# Nanobody mutations against a Leptonema illini glyoxalase-family protein

The target was a glyoxalase/bleomycin resistance protein/dioxygenase from Leptonema illini, possibly a single domain of it: MSEKRSFSPYLFFPGNAEEAFLFYKKAFGGEFSSVMRYKDLEGQEFPPDAVEKIMHISLPISEGLELMASDSIESMGPGLVVGNNFAVSIDVQSRKEADRLFEQLSSGGKVHSAMKEEFWGSYFGMLADRFGIQWMISSK

The starting binder was a nanobody of 113 residues: EVQLVESGGGVVQPGGSLRLSCVASRIRLIMLFVAWYRQTPGNQRDWLATIFPFGLTIYADSVKGRFTVSRDNAKNTVYLQMNSLRPEDTALYYCRDTLFGYWGQGTLVTVSS

Backbone model:
Amino acid sequence: MSEKRSFSPYLFFPGNAEEAFLFYKKAFGGEFSSVMRYKDLEGQEFPPDAVEKIMHISLPISEGLELMASDSIESMGPGLVVGNNFAVSIDVQSRKEADRLFEQLSSGGKVHSAMKEEFWGSYFGMLADRFGIQWMISSK
Amino acid sequence: EVQLVESGGGVVQPGGSLRLSCVASRIRLIMLFVAWYRQTPGNQRDWLATIFPFGLTIYADSVKGRFTVSRDNAKNTVYLQMNSLRPEDTALYYCRDTLFGYWGQGTLVTVSS
């Protein structure tokens, strides 16, 4: 009777979502399941700063988890405010994969806590990537 | 059954206002990417406005300043507020999701004295 749920972070970028998702594709692997630019919506009238930007992009990470995003276009609505009040938490199967993913995502970003064994028994690290997205990486 | 359903159409005098609603009963993501169109007899559907995530909006030149699209996420509803209506705004109005391209059934707006 219960339906299977899915859970997908939906991210917003100030115009560089494509660059960010190419970076995530390199880190996580896989293929985009959707790439739509604002100009792909035929017959709609977009300002020049929007036409090449990402309306919707999607990268499957694992079963039931998919990264999704849009570019925020200043001329089309409210300005984007980058917050510090959430992070995406990813559990991986090995410390080797955790280290690899942490190194890839933290490239050009800020390490908040390097990968190490924490008192609760997990191998854990925290970072903000170079696009301002915050990540927590863990394994056993 | 999952459907887009428009409502709020009716008869209004020139210069009047109407607010149309678009509801999607089971698919919340599509309410992030909703466009409004209208159609007069013998013509193709004309794009009017689209709302995107985070409140981004775009309007056809023909309706800028008179029409406003908005979203109430709590009610899973997209609105088209139509002000300063003219007889040429008489049409069947549709909402459409831009991710999958499905149409609603339409709601009739008649502007006449």
């Amino acid at each position: 009777m219960s339906e299977k749920r899915s859970f997908s972070p939906y991210l917003f970028f100030p115009g560089n979502a494509e660059e960010a998702f190419l970076f995530y594709k390199k880190a996580f692997g896989g293929e985009f399941s959707s790439v739509m630019r604002y100009k792909d919506l035929e017959g709609q009238e977009f300002p020049p700063d929007a036409v090449e930007k990402i309306m919707h992009i999607s990268l499957p990470i694992s079963e039931g988890l998919e990264l999704m995003a849009s570019d925020s276009i200043e001329s089309m609505g409210p300005g984007l405010v980058v917050g510090n009040n959430f992070a995406v938490s990813i559990d991986v199967q090995s410390r080797k994969e955790a280290d690899r993913l942490f190194e890839q995502l933290s490239s050009g970003g800020k390490v908040h806590s390097a990968m190490k064994e924490e008192f609760w028994g997990s191998y854990f690290g925290m970072l903000a990537d170079r696009f301002g997205i915050q990540w927590m990486i863990s394994s056993k | 059954e999952v459907q887009l359903v428009e409502s709020g159409g009716g008869v209004v005098q020139p210069g009047g206002s109407l607010r149309l609603s678009c509801v999607a009963s089971r698919i919340r993501l599509i309410m992030l990417f909703v466009a409004w169109y209208r159609q007069t007899p013998g013509n193709q559907r004309d794009w009017l406005a689209t709302i995107f995530p985070f409140g981004l909006t775009i309007y056809a030149d023909s309706v800028k300043g008179r029409f406003t699209v908005s979203r109430d996420n709590a009610k899973n509803t997209v609105y088209l507020q139509m002000n300063s209506l003219r007889p040429e705004d008489t049409a069947l109005y549709y909402c459409r999701d831009t991710l999958f391209g499905y149409w609603g059934q339409g709601t009739l707006v008649t502007v006449s004295s």

The site combined strand residues of the target (Tyr10, Phe12, Met55, His56, Met68), a loop running from Leu41 to Phe46, and the stretch from Ser72 to Gly77, with helical Tyr38 alongside. The nanobody met it with all three CDRs and part of its framework. Every structure and binding effect described here was computed, and none was measured. Numbering runs sequentially along each chain, without an antibody scheme. Each round was compared with the parent, the best design up to that point.

## 1. Phenylalanine 54 to leucine

Phe54, in the binder's CDR2, rested against the target's Phe12. With leucine there, the design was a far better predicted binder, and it became the parent.

Leu54 touched the same Phe12, so the contacts alone did not explain the gain. A smaller, aliphatic side chain may have fitted against the ring more easily while keeping the contact hydrophobic.

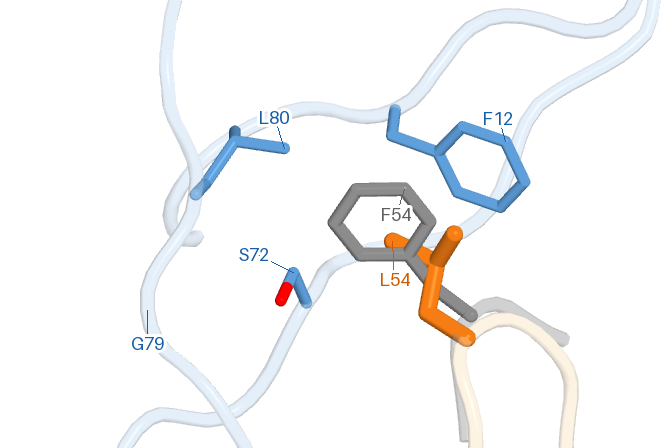
Phenylalanine 54 to leucine, with the old side chain gray, the new one orange, and target residues Phe12, Ser72, Gly79 and Leu80 blue. Here and below, any dashes link polar atoms that lie close in one sampled model; the text follows the consensus of the predictions, so the two can differ.

## 2. Phenylalanine 33 to glutamate

In CDR1, Phe33 lay against the target's Met55. The predicted effect of glutamate was strongly negative, and the parent was kept.

The variant could not be placed on the target with confidence. Methionine sits well against an aromatic ring but offers little to a carboxylate, so the mutation probably traded a useful nonpolar contact for a poorly compensated charge.

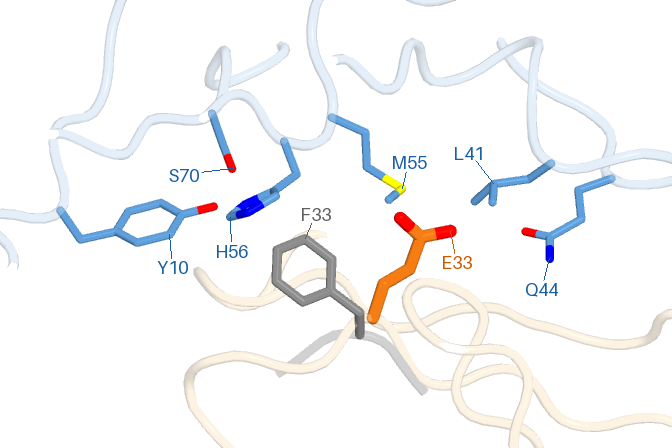
Phenylalanine 33 to glutamate, laid onto the parent's pose, near target residues Tyr10, Met55, His56 and Ser70.

## 3. Leucine 56 to isoleucine

The parent's Leu56, in CDR2, contacted Ser72, Met76 and Gly77 of the target. Isoleucine weakened the modelled interaction and was not retained.

Ile56 reached only Met76. The binder also lost the backbone hydrogen bond from Thr57 to Met76, the packing of Ile58 on Met76, and a backbone hydrogen bond between Asp61 and the target's Glu45. Isoleucine branches at the beta carbon, next to the main chain, and bulk there may have disturbed the close approach of the two backbones.

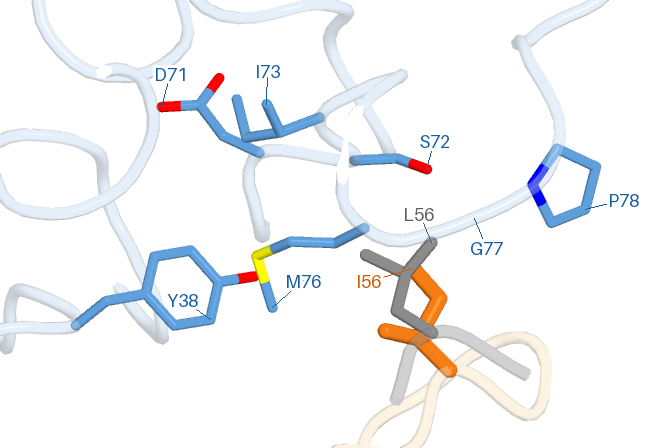
Leucine 56 to isoleucine, shown with target residues Ser72, Ile73, Met76 and Gly77.

## 4. Threonine 57 to valine

Thr57 of CDR2 made a backbone-to-backbone hydrogen bond with the target's Met76. The valine variant was a much poorer predicted binder, leaving the parent unchanged.

No reliable pose emerged. Valine has nearly the shape of threonine and the same backbone groups, so the known contact did not account for this. The hydroxyl may have helped to hold the local conformation.

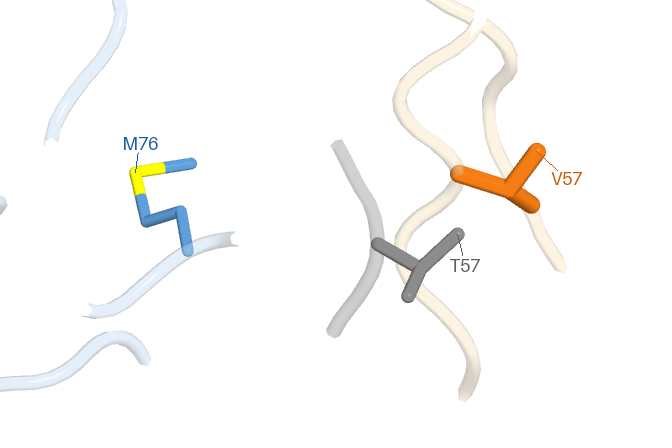
Threonine 57 to valine, beside the target's Met76.

## 5. Threonine 57 to proline

The same Thr57, with its main-chain bond to the target's Met76, was next changed to proline. The modelled interaction became far weaker, and threonine stayed.

The binding arrangement was again uncertain. Proline lacks an amide hydrogen and restricts the backbone, which could hinder such pairing. Since valine fared badly too, the shared loss of the hydroxyl was also a plausible cause.

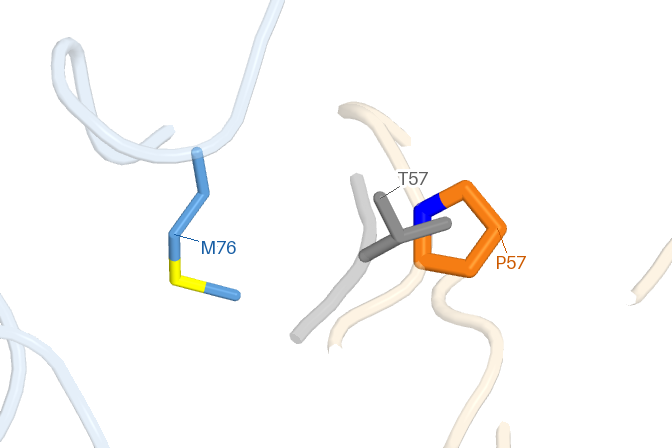
Threonine 57 to proline, with Met76 of the target.

## 6. Isoleucine 58 to lysine

Ile58, in CDR2, packed against the target's Phe46 and Met76. Lysine had a large negative predicted effect and was dropped.

Lys58 kept Phe46 and hydrogen-bonded to the backbone of Glu45, but no longer packed on Met76. The binder's Leu32 gained contact with Tyr10, while its Trp47, Phe52 and Leu56 lost contact with Glu45, Met76 and Ser72, respectively. Accommodating a long, charged side chain apparently shifted the surrounding packing, at a cost that the new bond did not repay.

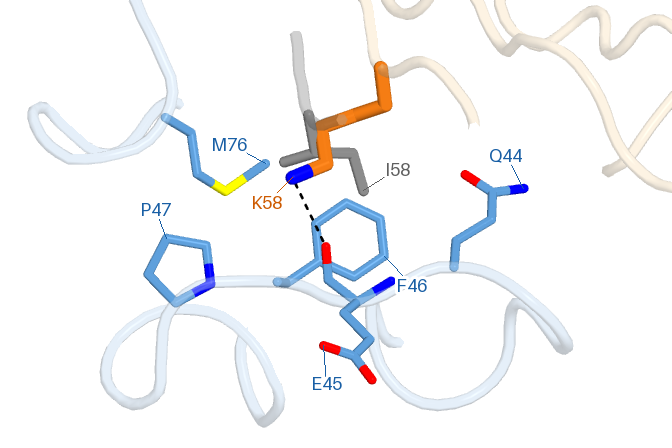
Isoleucine 58 to lysine, among target residues Gln44, Glu45, Phe46 and Met76.

## 7. Phenylalanine 52 to valine

Phe52 of CDR2 sat in a largely hydrophobic cluster formed by the target's Tyr38, Leu41, Phe46, Met55 and Met76. Valine made the design a far poorer predicted binder, so the parent stood.

The model gave no dependable complex. Valine was probably too short to span these side chains, leaving a gap where the ring had connected separate parts of the site.

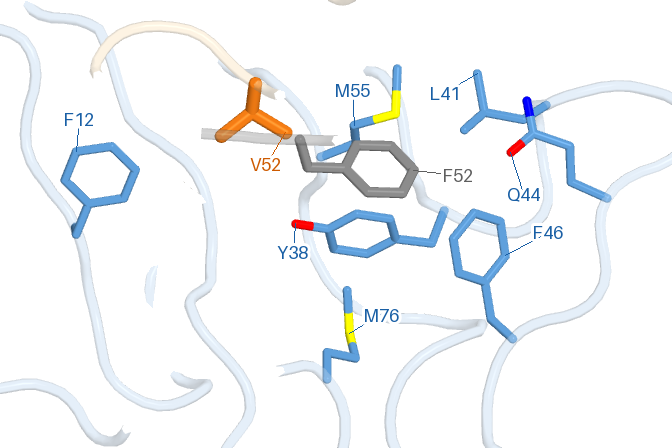
Phenylalanine 52 to valine, surrounded by target residues Tyr38, Leu41, Phe46, Met55 and Met76.

## 8. Leucine 56 to valine

This round returned to Leu56 and its contacts with the target's Ser72, Met76 and Gly77. The predicted effect of valine was negative, and it was set aside.

Like isoleucine, Val56 touched only Met76, and the hydrogen bonds from the binder's Thr57 and Asp61 disappeared. The same pattern from both beta-branched residues suggested that shape mattered here beyond hydrophobicity.

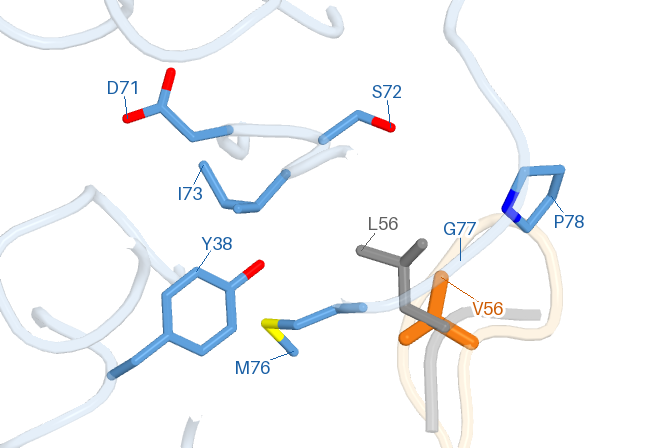
Leucine 56 to valine, facing target residues Ser72, Ile73, Met76 and Gly77.

## 9. Leucine 54 to arginine and leucine 56 to tryptophan

Both mutations fell in CDR2, where Leu54 touched the target's Phe12 and Leu56 touched Ser72, Met76 and Gly77. Together they gave a weaker modelled interaction, and neither was carried forward.

Arg54 packed on Phe12 and Leu80 and hydrogen-bonded to the backbones of Pro78 and Gly79. Trp56 exchanged Ser72 for Tyr38. Elsewhere, the binder's Leu29 gained Met68 and Ile58 gained Gln44, but Trp47 lost Glu45, Phe52 lost Met76, and the Thr57 backbone bond disappeared. The added bulk may have pushed CDR2 out of its fit against Met76, though the effects of the two mutations could not be separated.

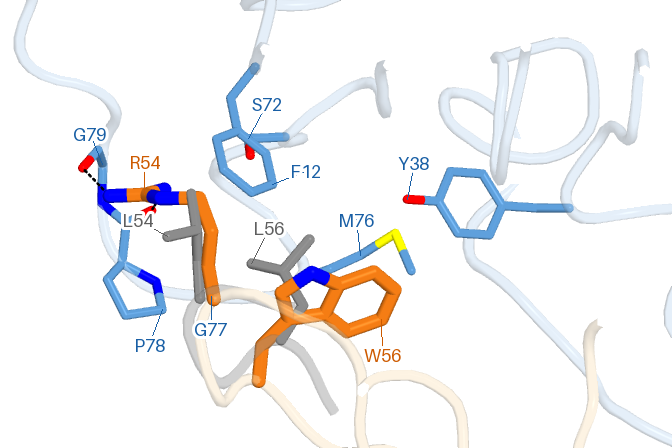
Leucine 54 to arginine and leucine 56 to tryptophan, with target residues Phe12, Tyr38, Ser72, Met76, Pro78 and Gly79.

## 10. Leucine 29 to valine and phenylalanine 33 to proline

In the parent's CDR1, Leu29 leaned on the target's Tyr10 and Phe33 on Met55. The double mutant was a much poorer predicted binder and was discarded.

Its position on the target was unresolved. Both replacements shortened a hydrophobic side chain, and proline may also have distorted the backbone. Round 2 had suggested that position 33 was sensitive, but either mutation could have contributed here.

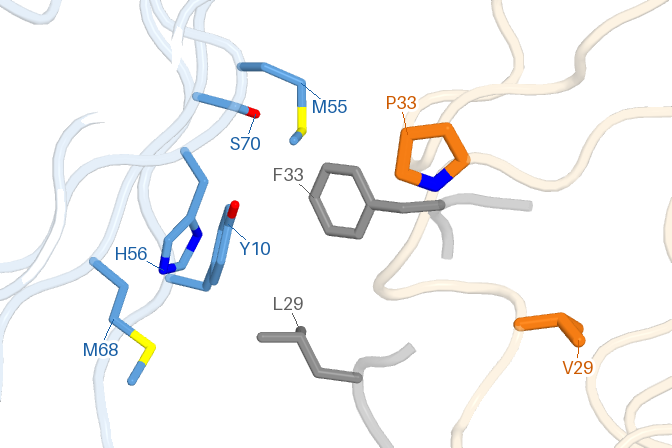
Leucine 29 to valine and phenylalanine 33 to proline, near target residues Tyr10, Met55 and Met68.

## 11. Proline 53 to leucine

Pro53, in CDR2, contacted the target's Phe12. The modelled interaction got weaker with leucine, so proline remained.

Leu53 kept Phe12 and reached Tyr10, while the binder's Leu29 lost its own contact with Tyr10. The longer side chain may simply have displaced a neighbor, while giving up the rigidity that proline lent the loop.

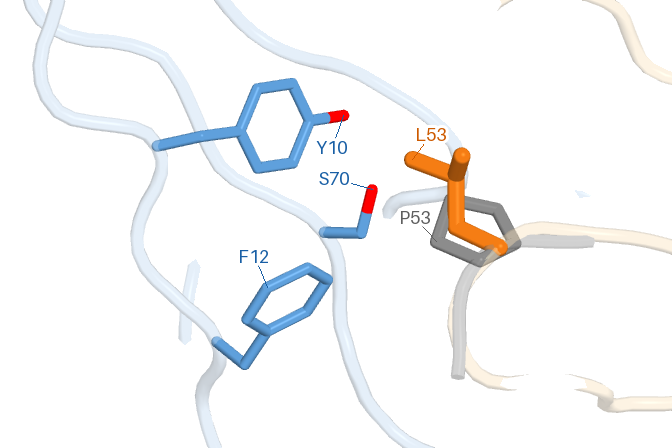
Proline 53 to leucine, next to target residues Tyr10, Phe12 and Ser70.

## 12. Leucine 56 to methionine

Leu56, still against the target's Ser72, Met76 and Gly77, was changed to methionine. The predicted effect was positive, and this design, carrying Leu54 and Met56, became the parent.

Met56 preserved those contacts and added Ile73. A flexible, unbranched chain could plausibly follow this surface without crowding the adjacent backbone. That reading also fitted the poorer results with beta-branched residues and with the pair that included bulky tryptophan.

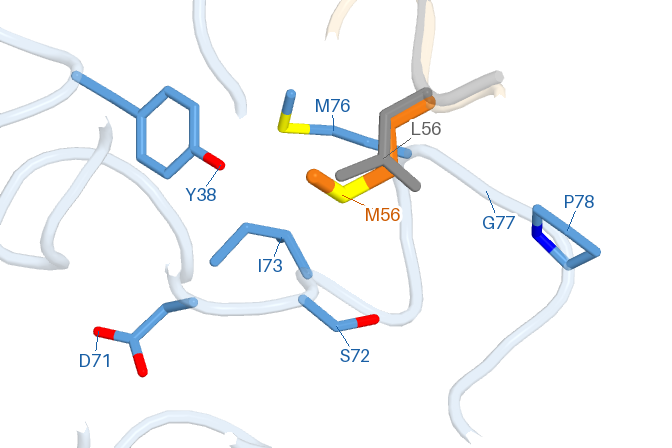
Leucine 56 to methionine, against target residues Ser72, Ile73, Met76 and Gly77.

## 13. Leucine 99 to glutamate

Leu99, in CDR3, lay against the target's His56. Glutamate weakened the modelled interaction sharply and was not adopted.

No trustworthy pose was found. Although histidine can pair with a carboxylate, this contact seemed to depend on nonpolar packing. The target's Met36 and Met55 were close by, making the spot a likely poor environment for a charge.

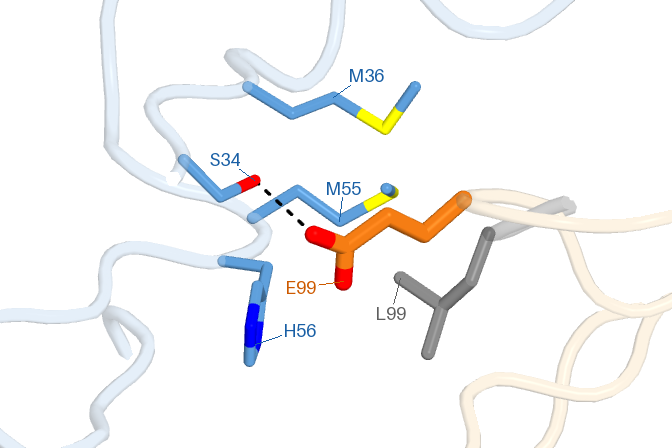
Leucine 99 to glutamate, with target residues Ser34, Met36, Met55 and His56.

## 14. Isoleucine 58 to serine and threonine 98 to glutamate

Ile58 of CDR2 contacted the target's Phe46 and Met76, and Thr98 of CDR3 contacted Leu41. The design with both mutations was a better predicted binder and took over as the parent.

Ser58 only grazed Gln44, Glu45, Phe46 and Met76. Glu98 kept the Leu41 contact and hydrogen-bonded to the target's Gln44, as did the binder's framework residues Tyr37 and Trp47. A glutamine amide can both donate and accept hydrogen bonds, which suits such a network. Glutamate may have supplied a partner while serine made room for the target loop, but neither mutation was tested alone.

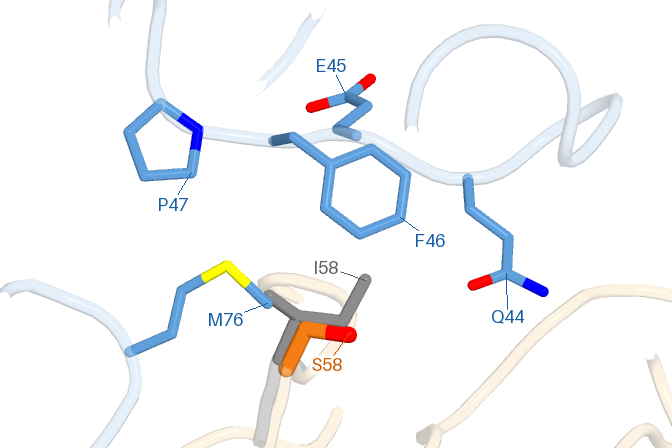
Isoleucine 58 to serine, near target residues Gln44, Glu45, Phe46 and Met76.

## 15. Alanine 35 to valine

Ala35, in CDR1, made only marginal contact with the target's Gln44. The predicted effect of valine was large and negative, and alanine was retained.

Val35 was likewise only just in touch with Gln44, but the hydrogen bond from the binder's Tyr37 to that residue was lost. The extra methyl groups may have nudged one partner out of alignment while adding no useful packing.

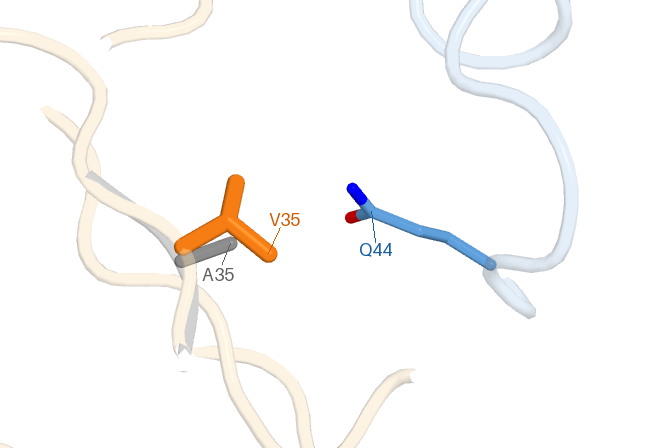
Alanine 35 to valine, beside the target's Gln44.

## 16. Glutamate 98 to tryptophan

The parent's Glu98 rested on the target's Leu41 and hydrogen-bonded to Gln44. Tryptophan produced a far poorer predicted binder, and the parent was kept.

Trp98 packed on Leu41 and Glu42 but made no bond to Gln44, and the binder's Tyr37 lost its bond there too. The large ring probably disrupted the polar network, which extra surface contact could not replace.

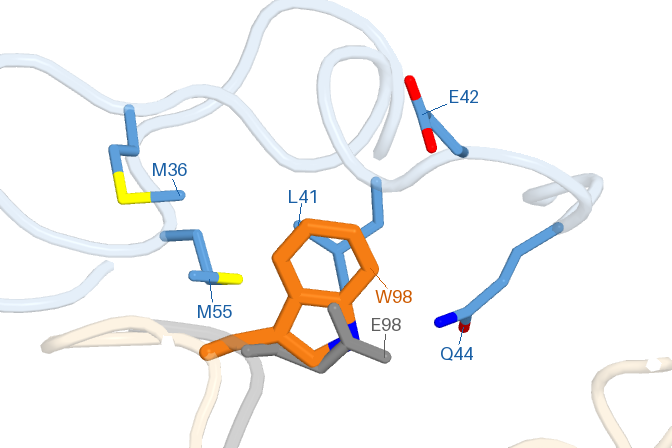
Glutamate 98 to tryptophan, among target residues Met36, Leu41, Glu42, Gln44 and Met55.

## What the predictions favored

The best design came from round 14 and carried Leu54, Met56, Ser58 and Glu98. It was a far better predicted binder than the starting nanobody, with a confidently modelled interface.

Its sequence was: EVQLVESGGGVVQPGGSLRLSCVASRIRLIMLFVAWYRQTPGNQRDWLATIFPLGMTSYADSVKGRFTVSRDNAKNTVYLQMNSLRPEDTALYYCRDELFGYWGQGTLVTVSS

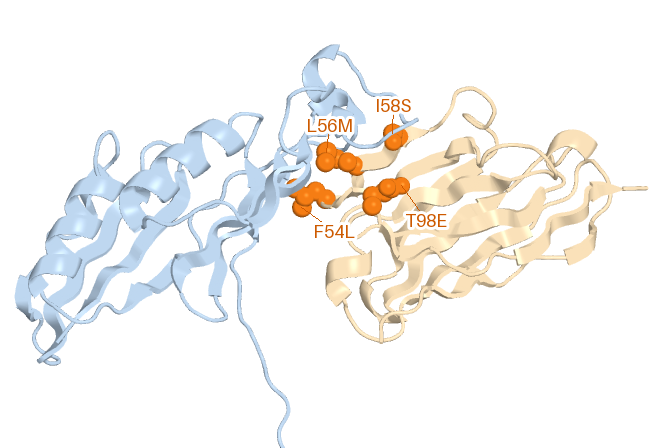
The final complex, with the target pale blue, the binder pale orange, and side chains that differ from the start as orange spheres.

The predictions favored a hydrophobic core built on the binder's Phe52, which filled the space among the target's Tyr38, Leu41, Phe46, Met55 and Met76. Around it, they favored nonpolar side chains at binder positions 33 and 99, against Met55 and His56, and proline 53 followed by leucine 54 against Phe12. Slender, flexible methionine suited position 56 along the target's Ser72 to Gly77 stretch, with threonine 57 maintaining the backbone bond to Met76.

The polar anchor was the target's Gln44, hydrogen-bonded by the binder's Tyr37, Trp47, Thr50 and Glu98. Small residues nearby suited the models: alanine at 35, and serine at 58 when paired with Glu98.

The predictions argued against glutamate at 33 or 99, lysine at 58, a small side chain at 52, beta branching at 56, valine or proline at 57, and bulky hydrophobic replacements at 35 or 98. New contacts generally failed to improve predicted binding when they came at the expense of the fit against Met76 or the network around Gln44.